Mutating a nanobody against the PX domain of sorting nexin-4

The target is the PX domain of sorting nexin-4 from the yeast Komagataella pastoris. The site is a largely helical surface bordered by loops, and the binder is a 126-residue nanobody.

Target sequence: VYIRSKVSQPLKESDGQNFYISYLIETETNEPGLAKTKLKVRRRFSDSNFLYNCLANDFPTSIIPPLPNKQRLEYIKGDRFGEYFTTKRSIALNNFLNRISKHPLLKQAKIYHIFLEDSVNW

Starting nanobody: QVQLQESGGGLVQAGGSLRLSCAASERTSSIYLMGWFRQGPGKEREFAAAIFRIGGITYYADSVKGRFTISRDNDKNTVYLQMNSLKPDDTAVYYCAASTRISPGRATRLEFYDYWGQGTQVTVSS

Predicted structure:
């Protein structure tokens, strides 16, 4: 049983008021809790912060894989839409998701599965 | 369609407590967020508290933080609002609301909620 995610293709988008960056997340899996073996969604980095907080809340005795501080990344490079920033975030999100996939309890978390597959309600 | 039924409102003296309940008509995996809004006399409807069904992340308006506690019982498809240290300014109709969407930055926004209860009156006397 495995879950493998690849984060790529940062894309500048608009929600009508503000611009943000979304990332393409492609997942291959045979995990029984997921509806498909190949999944494709776009997520913002703030969605991954939400996922982290949900996991910490639901699994208080587990060590949750780290996710870098948003402010530190912006401080280092200064341009939150630039290639340096989006590349660093893509790598961080990729590592975060694949570390979750190797954790015996977290890989089964419902919010994690929804994060990987739901394009309608997220 | 989801129907929301509030209960637990009433009259209470300042400093007192009330517990509001909101039961959804059915358990549905598409409801991710439930919360409470309130509308006082002559005021616009305002956010009070919300909780995500999965993950349990909570949000509170500054005016109620520390006094109100939102909680959930997913087995009963119900959320609760424990209101302590009530003030006359807390007098309002309290509306339960629910959303089918996950967008953490919008959990306090009226337009993010798709389903609404009929409201329950809370009156805090001085």
């Amino acid at each position: 049983v495995y879950i493998r995610s690849k984060v790529s293709q940062p894309l500048k988008e608009s929600d009508g008021q503000n611009f943000y960056i979304s990332y393409l997340i492609e997942t291959e899996t045979n995990e029984p809790g997921l509806a498909k073996t190949k999944l494709k969604v776009r997520r913002r980095f703030s969605d991954s912060n939400f996922l982290y907080n949900c996991l910490a809340n639901d699994f208080p005795t587990s060590i949750i894989p780290p996710l870098p501080n948003k402010q530190r990344l912006e401080y280092i490079k200064g341009d939150r839409f630039g290639e340096y920033f989006t590349t660093k975030r893509s790598i961080a999100l990729n590592n975060f998701l694949n570390r979750i996939s190797k954790h015996p309890l977290l890989k089964q978390a419902k919010i994690y599965h929804i994060f990987l597959e739901d394009s309608v309600n997220w | 369609q989801v129907q929301l039924q509030e209960s637990g409102g009433g009259l209470v003296q300042a400093g007192g407590s009330l517990r509001l309940s909101c039961a959804a008509s059915e358990r549905t995996s598409s409801i991710y967020l439930m919360g409470w809004f309130r509308q006082g006399p002559g005021k616009e409807r305002e956010f009070a508290a919300a909780i995500f069904r999965i993950g349990g992340i909570t949000y509170y308006a500054d005016s109620v933080k520390g006094r109100f506690t939102i909680s959930r019982d997913n087995d009963k498809n119900t959320v609760y609002l424990q209101m302590n240290s009530l003030k006359p300014d807390d007098t309002a109709v309290y509306y339960c609301a629910a959303s089918t969407r996950i967008s953490p930055g919008r959990a306090t926004r009226l337009e993010f909620y798709d389903y609404w209860g009929q409201g329950t009156q809370v009156t805090v006397s001085s």

All structures and binding outcomes described here are computed rather than measured. Residues are numbered sequentially along each chain, not by an antibody scheme.

At the start, the nanobody's CDR2 loop sets Phe52 and Ile57 against target Phe50, and Ile54 against target Lys110 and Ile111. Ile102 and Pro104 of CDR3 also meet Phe50, while Tyr32 of CDR1 reaches target Ile114, Asp118 and Asn121. Each step mutates the reference, the best design so far, which is initially the starting nanobody.

1. Versus the reference, the G56D and I102V variant is predicted to bind worse. Binder Gly56 grazes target Asn57, whereas Asp56 finds no lasting partner. Val102 keeps target Trp122 and the main-chain hydrogen bond to Asn121, but trades Phe50 for Ile114. Binder Phe52 gains target Cys54 and Ile111, and binder Tyr32 loses Asn121. Either the shorter side chain or the loss of a flexible glycine could be responsible, and neither mutation is kept.

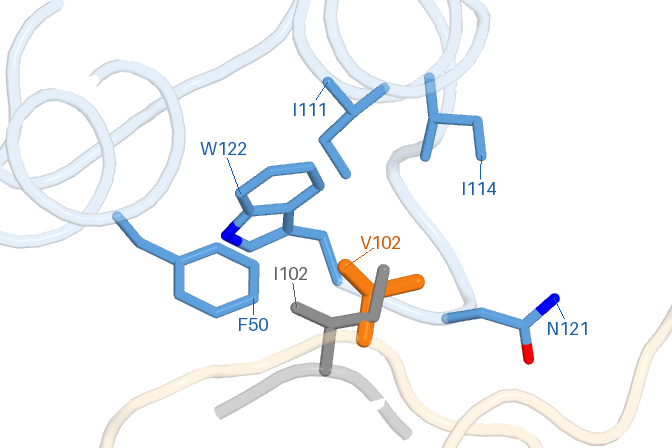
I102V beside target Phe50, Ile114, Asn121 and Trp122, with the old side chain gray, the new one orange and target residues blue. Only one of the repeated predictions is pictured each time, with dashes for its possible hydrogen bonds; only those that persist from model to model count as bonds in the text.

2. Judged against the reference, I57L with T100V confers essentially no change in predicted binding. Leucine, an isomer of isoleucine, covers the same target residues, Phe50, Asn53 and Cys54. Binder position 100 only brushes target Asn121, whether threonine or valine. Similar side chains appear to do similar work here, and the reference stands.

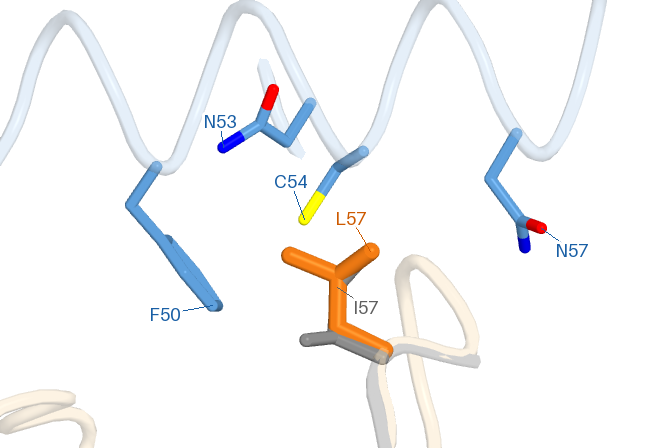
I57L with target Phe50, Asn53, Cys54 and Asn57.

3. The S29R and T100R mutant is expected to bind the target about as well as the reference. Binder position 29 has no steady contact before or after, and Arg100 merely skims target Asn121. Binder Arg101 takes over from Tyr32 in packing against that asparagine. Neither added charge forms a salt bridge, which may explain the lack of effect, and both mutations are dropped.

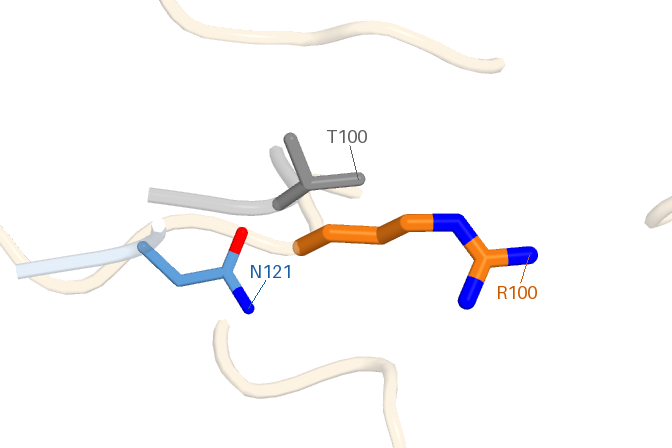
T100R with target Asn121.

4. Adding Y32K and I102P to the binder is predicted to make binding far weaker. The variant cannot be placed reliably on the target, so only the old contacts offer clues. Binder Ile102 lies against target Phe50 and Trp122 and shares a main-chain hydrogen bond with Asn121. Proline, which restricts the backbone and has no amide hydrogen, could disrupt this pairing. Losing the ring of binder Tyr32 may also matter. The reference is unchanged.

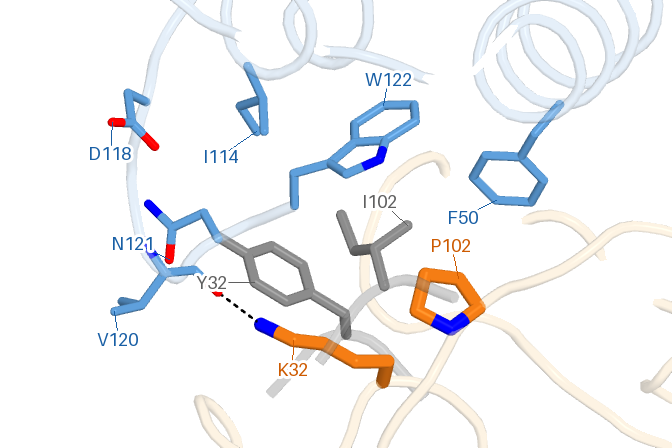
I102P and Y32K with target Phe50, Ile114, Asp118, Asn121 and Trp122.

5. For the combination Y32H, F52Y and I102L, the computed verdict is roughly neutral for binding. Binder His32 loses the tyrosine's hydrogen bond to target Asp118 and scarcely reaches Ile114. Leu102 keeps the isoleucine's contacts and adds target Ile111 and Ile114. Binder Tyr52 stays on target Phe50, and binder Pro104 gains target Trp122. Gains may be offsetting the loss at position 32, but the set is not carried forward.

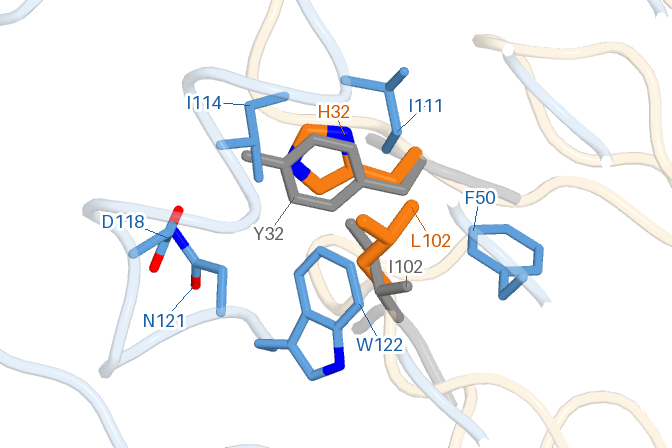
I102L and Y32H with target Phe50, Ile111, Ile114, Asp118 and Trp122.

6. With Y32R and T100V, predicted affinity for the target increases. Binder Arg32 still rests on target Ile114, replaces the hydrogen bond to Asp118 with a salt bridge, and hydrogen-bonds to the backbone of Asn121. Binder Arg101 also settles against Asn121, which Val100 hardly touches. The new charge pair is a plausible cause, since T100V was part of a neutral variant in step 2, although neither mutation is tested alone. This variant becomes the reference.

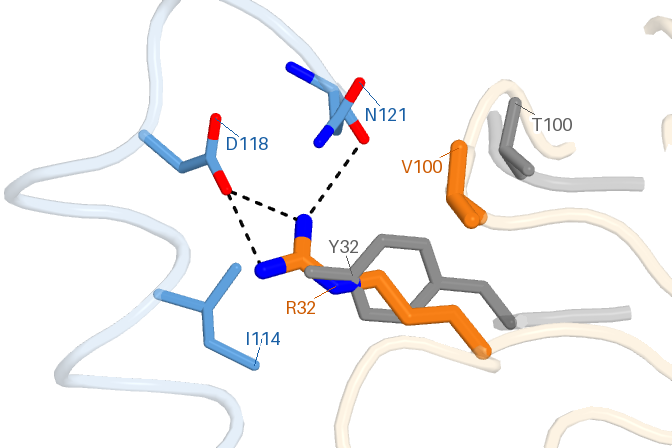
Y32R and T100V with target Ile114, Asp118 and Asn121.

7. Versus the new reference, the R32T, G55F and I57L variant is predicted to bind far worse. No dependable model of the complex emerges. Threonine cannot reproduce the salt bridge from binder Arg32 to target Asp118, and phenylalanine adds bulk where the backbone of binder Gly55 hydrogen-bonds to target Asn57 and Asp58. Both seem likelier causes than I57L, which was tolerated in step 2. None is kept.

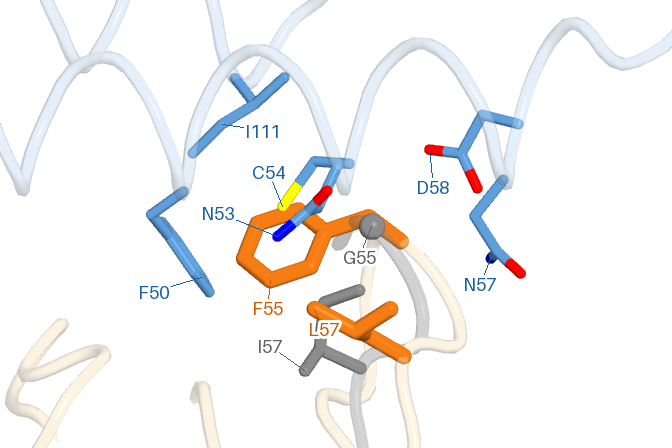
G55F and I57L with target Phe50, Asn53, Cys54, Asn57 and Asp58.

8. Judged against the reference, F52Q with I102L confers greatly diminished predicted binding. Its position on the target is uncertain. In the reference, both binder residues touch target Phe50. Leu102 was accommodated in step 5, so suspicion falls on replacing the ring at position 52 with a polar amide, a poorer partner for phenylalanine. The pair is discarded.

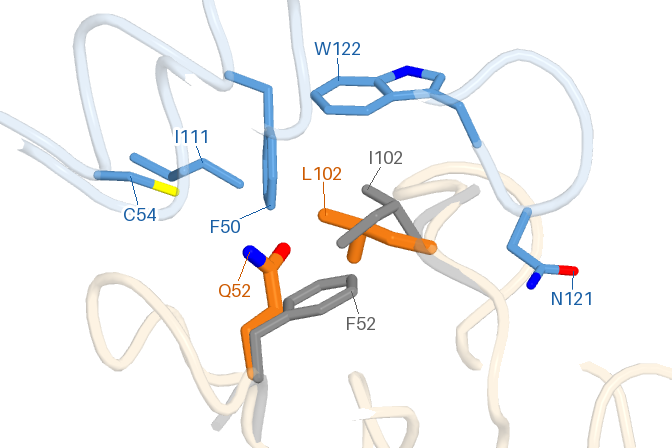
I102L and F52Q, laid onto the earlier design's pose, with target Phe50, Cys54, Ile111 and Trp122.

9. The F52L, R101M and I102S mutant is expected to bind much less avidly than the reference. No bound arrangement can be trusted, but the old contacts suggest why. Binder position 52 loses its ring beside target Phe50, and small, polar Ser102 offers little to Phe50 and Trp122. Met101 also replaces a residue that leans on target Asn121. These effects cannot be separated, and the reference stays.

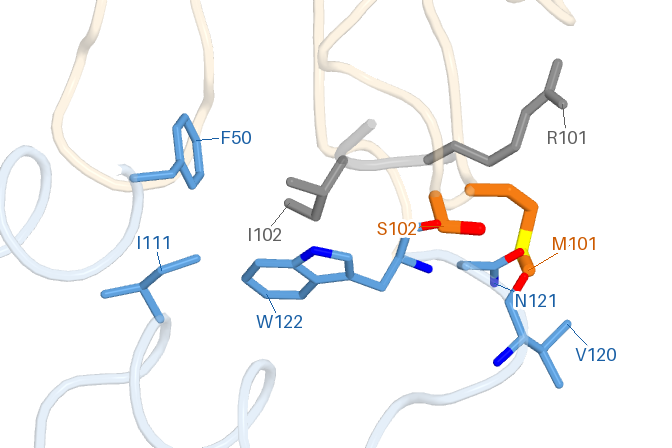
I102S and R101M, laid onto the earlier design's pose, with target Phe50, Asn121 and Trp122.

10. Adding S29P, I54G and I102V is predicted to make binding far weaker. The complex has no well-defined geometry. Glycine removes the binder side chain that covers target Lys110 and Ile111, while Pro29 could reshape CDR1 where serine lightly touches Lys110. Val102 also appeared in the weaker variant of step 1. Lost nonpolar packing is a reasonable inference, and all three mutations are set aside.

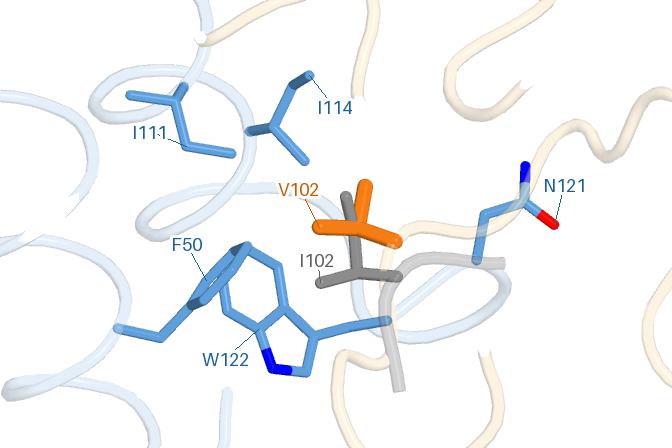
I102V with target Phe50, Ile111, Ile114, Asn121 and Trp122.

11. For F52M, G55D and R101M together, the computed verdict is strongly destabilizing for binding. The variant finds no convincing placement. Binder Asp55 would bring a negative charge near target Asp58, Met52 lacks a ring to set against target Phe50, and Met101 may alter the contact with target Asn121. Any of these could contribute, and none is retained.

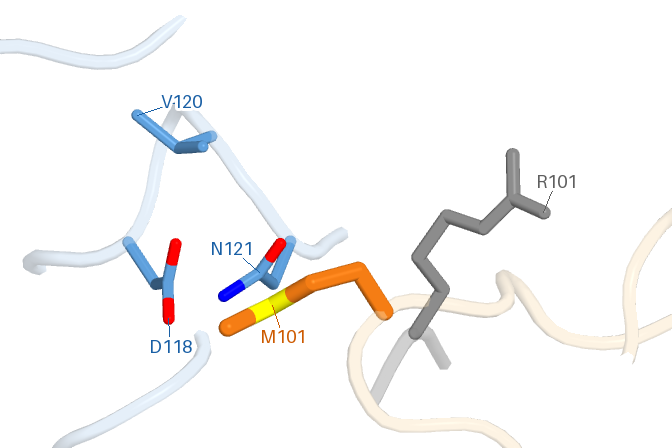
R101M, laid onto the earlier design's pose, with target Asp118, Val120 and Asn121.

12. The F52Y variant's predicted affinity increases. Binder Tyr52 lies on target Phe50 as phenylalanine did, and binder Pro104 now reaches target Trp122, as in step 5. The gain belongs to this single mutation, although the contacts show no target partner for the added hydroxyl. It may help indirectly by adjusting how CDR3 sits. F52Y joins Y32R and T100V in the reference.

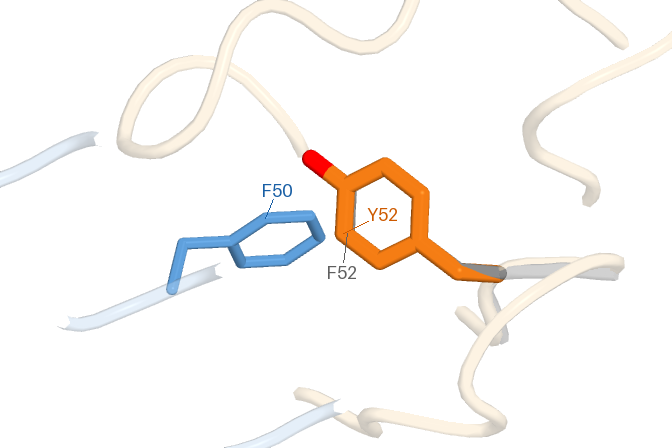
F52Y with target Phe50.

13. Versus this reference, the S29T, Y52H and S103T variant is predicted to bind about equally well. Binder His52 remains on target Phe50, suggesting that another flat ring can serve. Thr103 loses the serine's hydrogen bond to the backbone of target Trp122, and Thr29 makes no steady contact. Binder Ile54 gains target Ile114, while binder Arg106 forms a salt bridge with target Asp15 but nears the like-charged Arg44. These changes may cancel, and the reference stands.

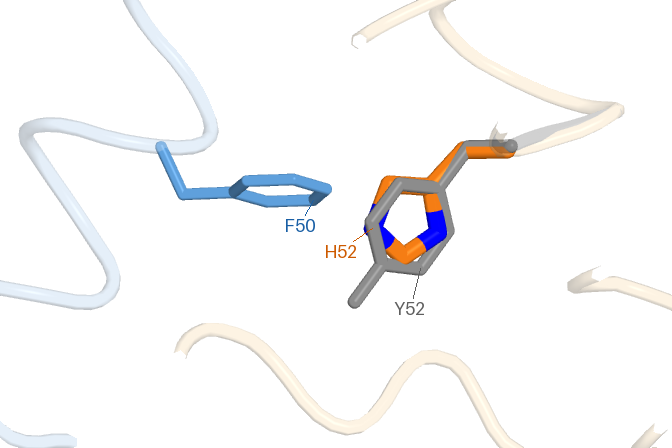
Y52H with target Phe50.

14. Judged against the reference, R32V confers greatly diminished predicted binding. Binder Arg32 packs against target Ile114 and pairs with Asp118, whereas short, uncharged valine only grazes Ile114. This single mutation shows that the position matters, probably through reach and polar contact. Positive charge is not indispensable, since tyrosine served there at the start. Arg32 is retained.

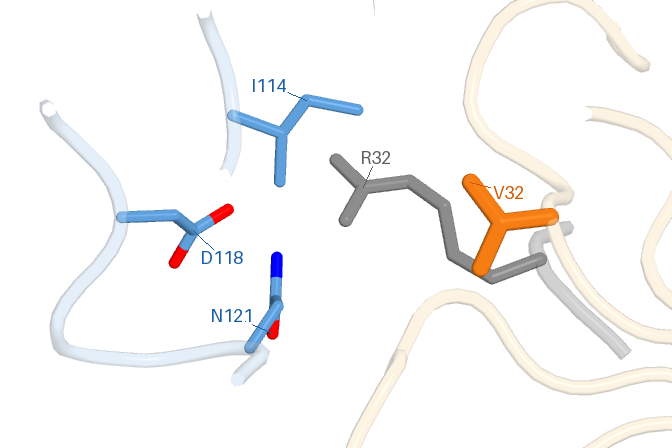
R32V with target Ile114, Asp118 and Asn121.

15. The G55F mutant is expected to bind less avidly than the reference. The new ring contacts target Phe50, Cys54 and Ile111, but the backbone hydrogen bonds to target Asn57 and Asp58 disappear. Binder Ile54 also loses Ile111, and binder Ile57 loses Phe50. The ring seems to displace its neighbors from surface they already cover, so Gly55 is kept.

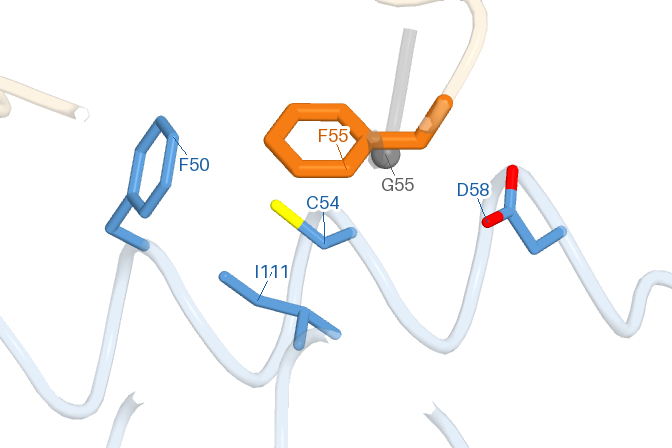
G55F with target Phe50, Cys54, Asp58 and Ile111.

16. Adding R53E, G105S and F112M is predicted to make binding tighter. Binder Arg53 has no steady partner, whereas Glu53 forms a salt bridge with target Lys110. Binder Ser105 brushes target Arg44, Met112 makes no lasting contact, and binder Arg109 gains a salt bridge with target Asp15. In exchange, binder Arg32 leaves target Ile114 and Asp118 and approaches the like-charged Lys110, and binder Ile57 loses target Cys54. The new charge pairs plausibly outweigh these losses, though no single mutation can be credited. All three are carried forward.

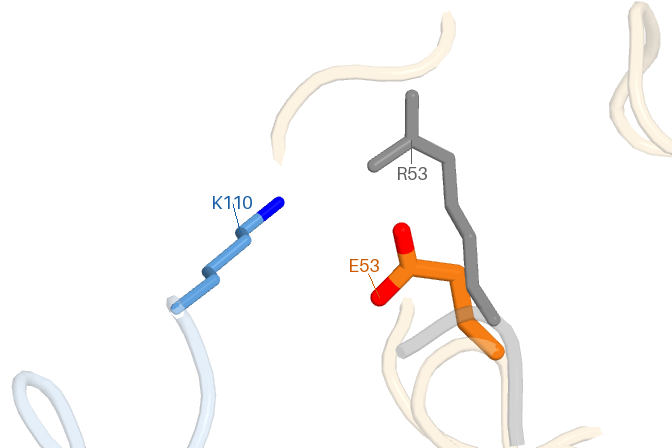
R53E with target Lys110.

The best design overall is that of step 16, carrying Y32R, F52Y, R53E, T100V, G105S and F112M. It is predicted to bind far better than the starting nanobody, and its interface is modeled with confidence.

Final nanobody: QVQLQESGGGLVQAGGSLRLSCAASERTSSIRLMGWFRQGPGKEREFAAAIYEIGGITYYADSVKGRFTISRDNDKNTVYLQMNSLKPDDTAVYYCAASVRISPSRATRLEMYDYWGQGTQVTVSS

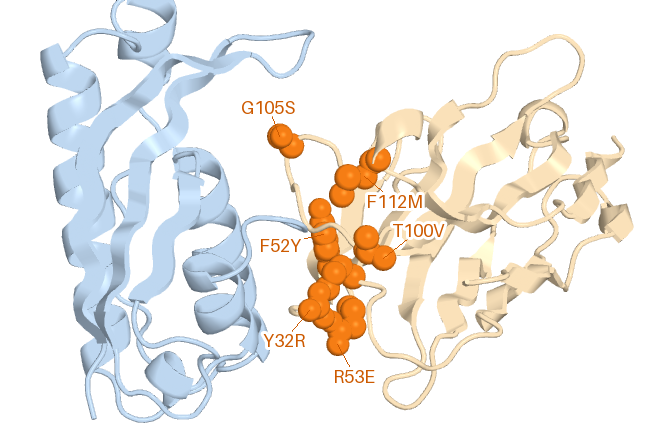
The whole final complex, with the target pale blue, the binder pale orange and side chains that differ from the start as orange spheres.

The predictions favor a binder that surrounds target Phe50 with a ring at position 52, preferably tyrosine, and nonpolar side chains at 57, 102 and 104. Isoleucine or leucine appears to suit 57 and 102. Binder Ile54 covers target Lys110 and Ile111, while Gly55 lets the backbone meet target Asn57 and Asp58. The main chain of binder residues 102 and 103 pairs with target Asn121 and Trp122.

Around this center, the predictions favor complementary charges, with binder Glu53 facing target Lys110 and binder Arg109 facing target Asp15. Arginine is much preferred to valine at binder position 32, although its salt bridge to target Asp118 is absent from the final model. Single mutations argue against valine at 32 and phenylalanine at 55. Combined mutations argue, less directly, against removing the ring at 52, stripping the side chain from 54, or placing proline or a smaller residue at 102.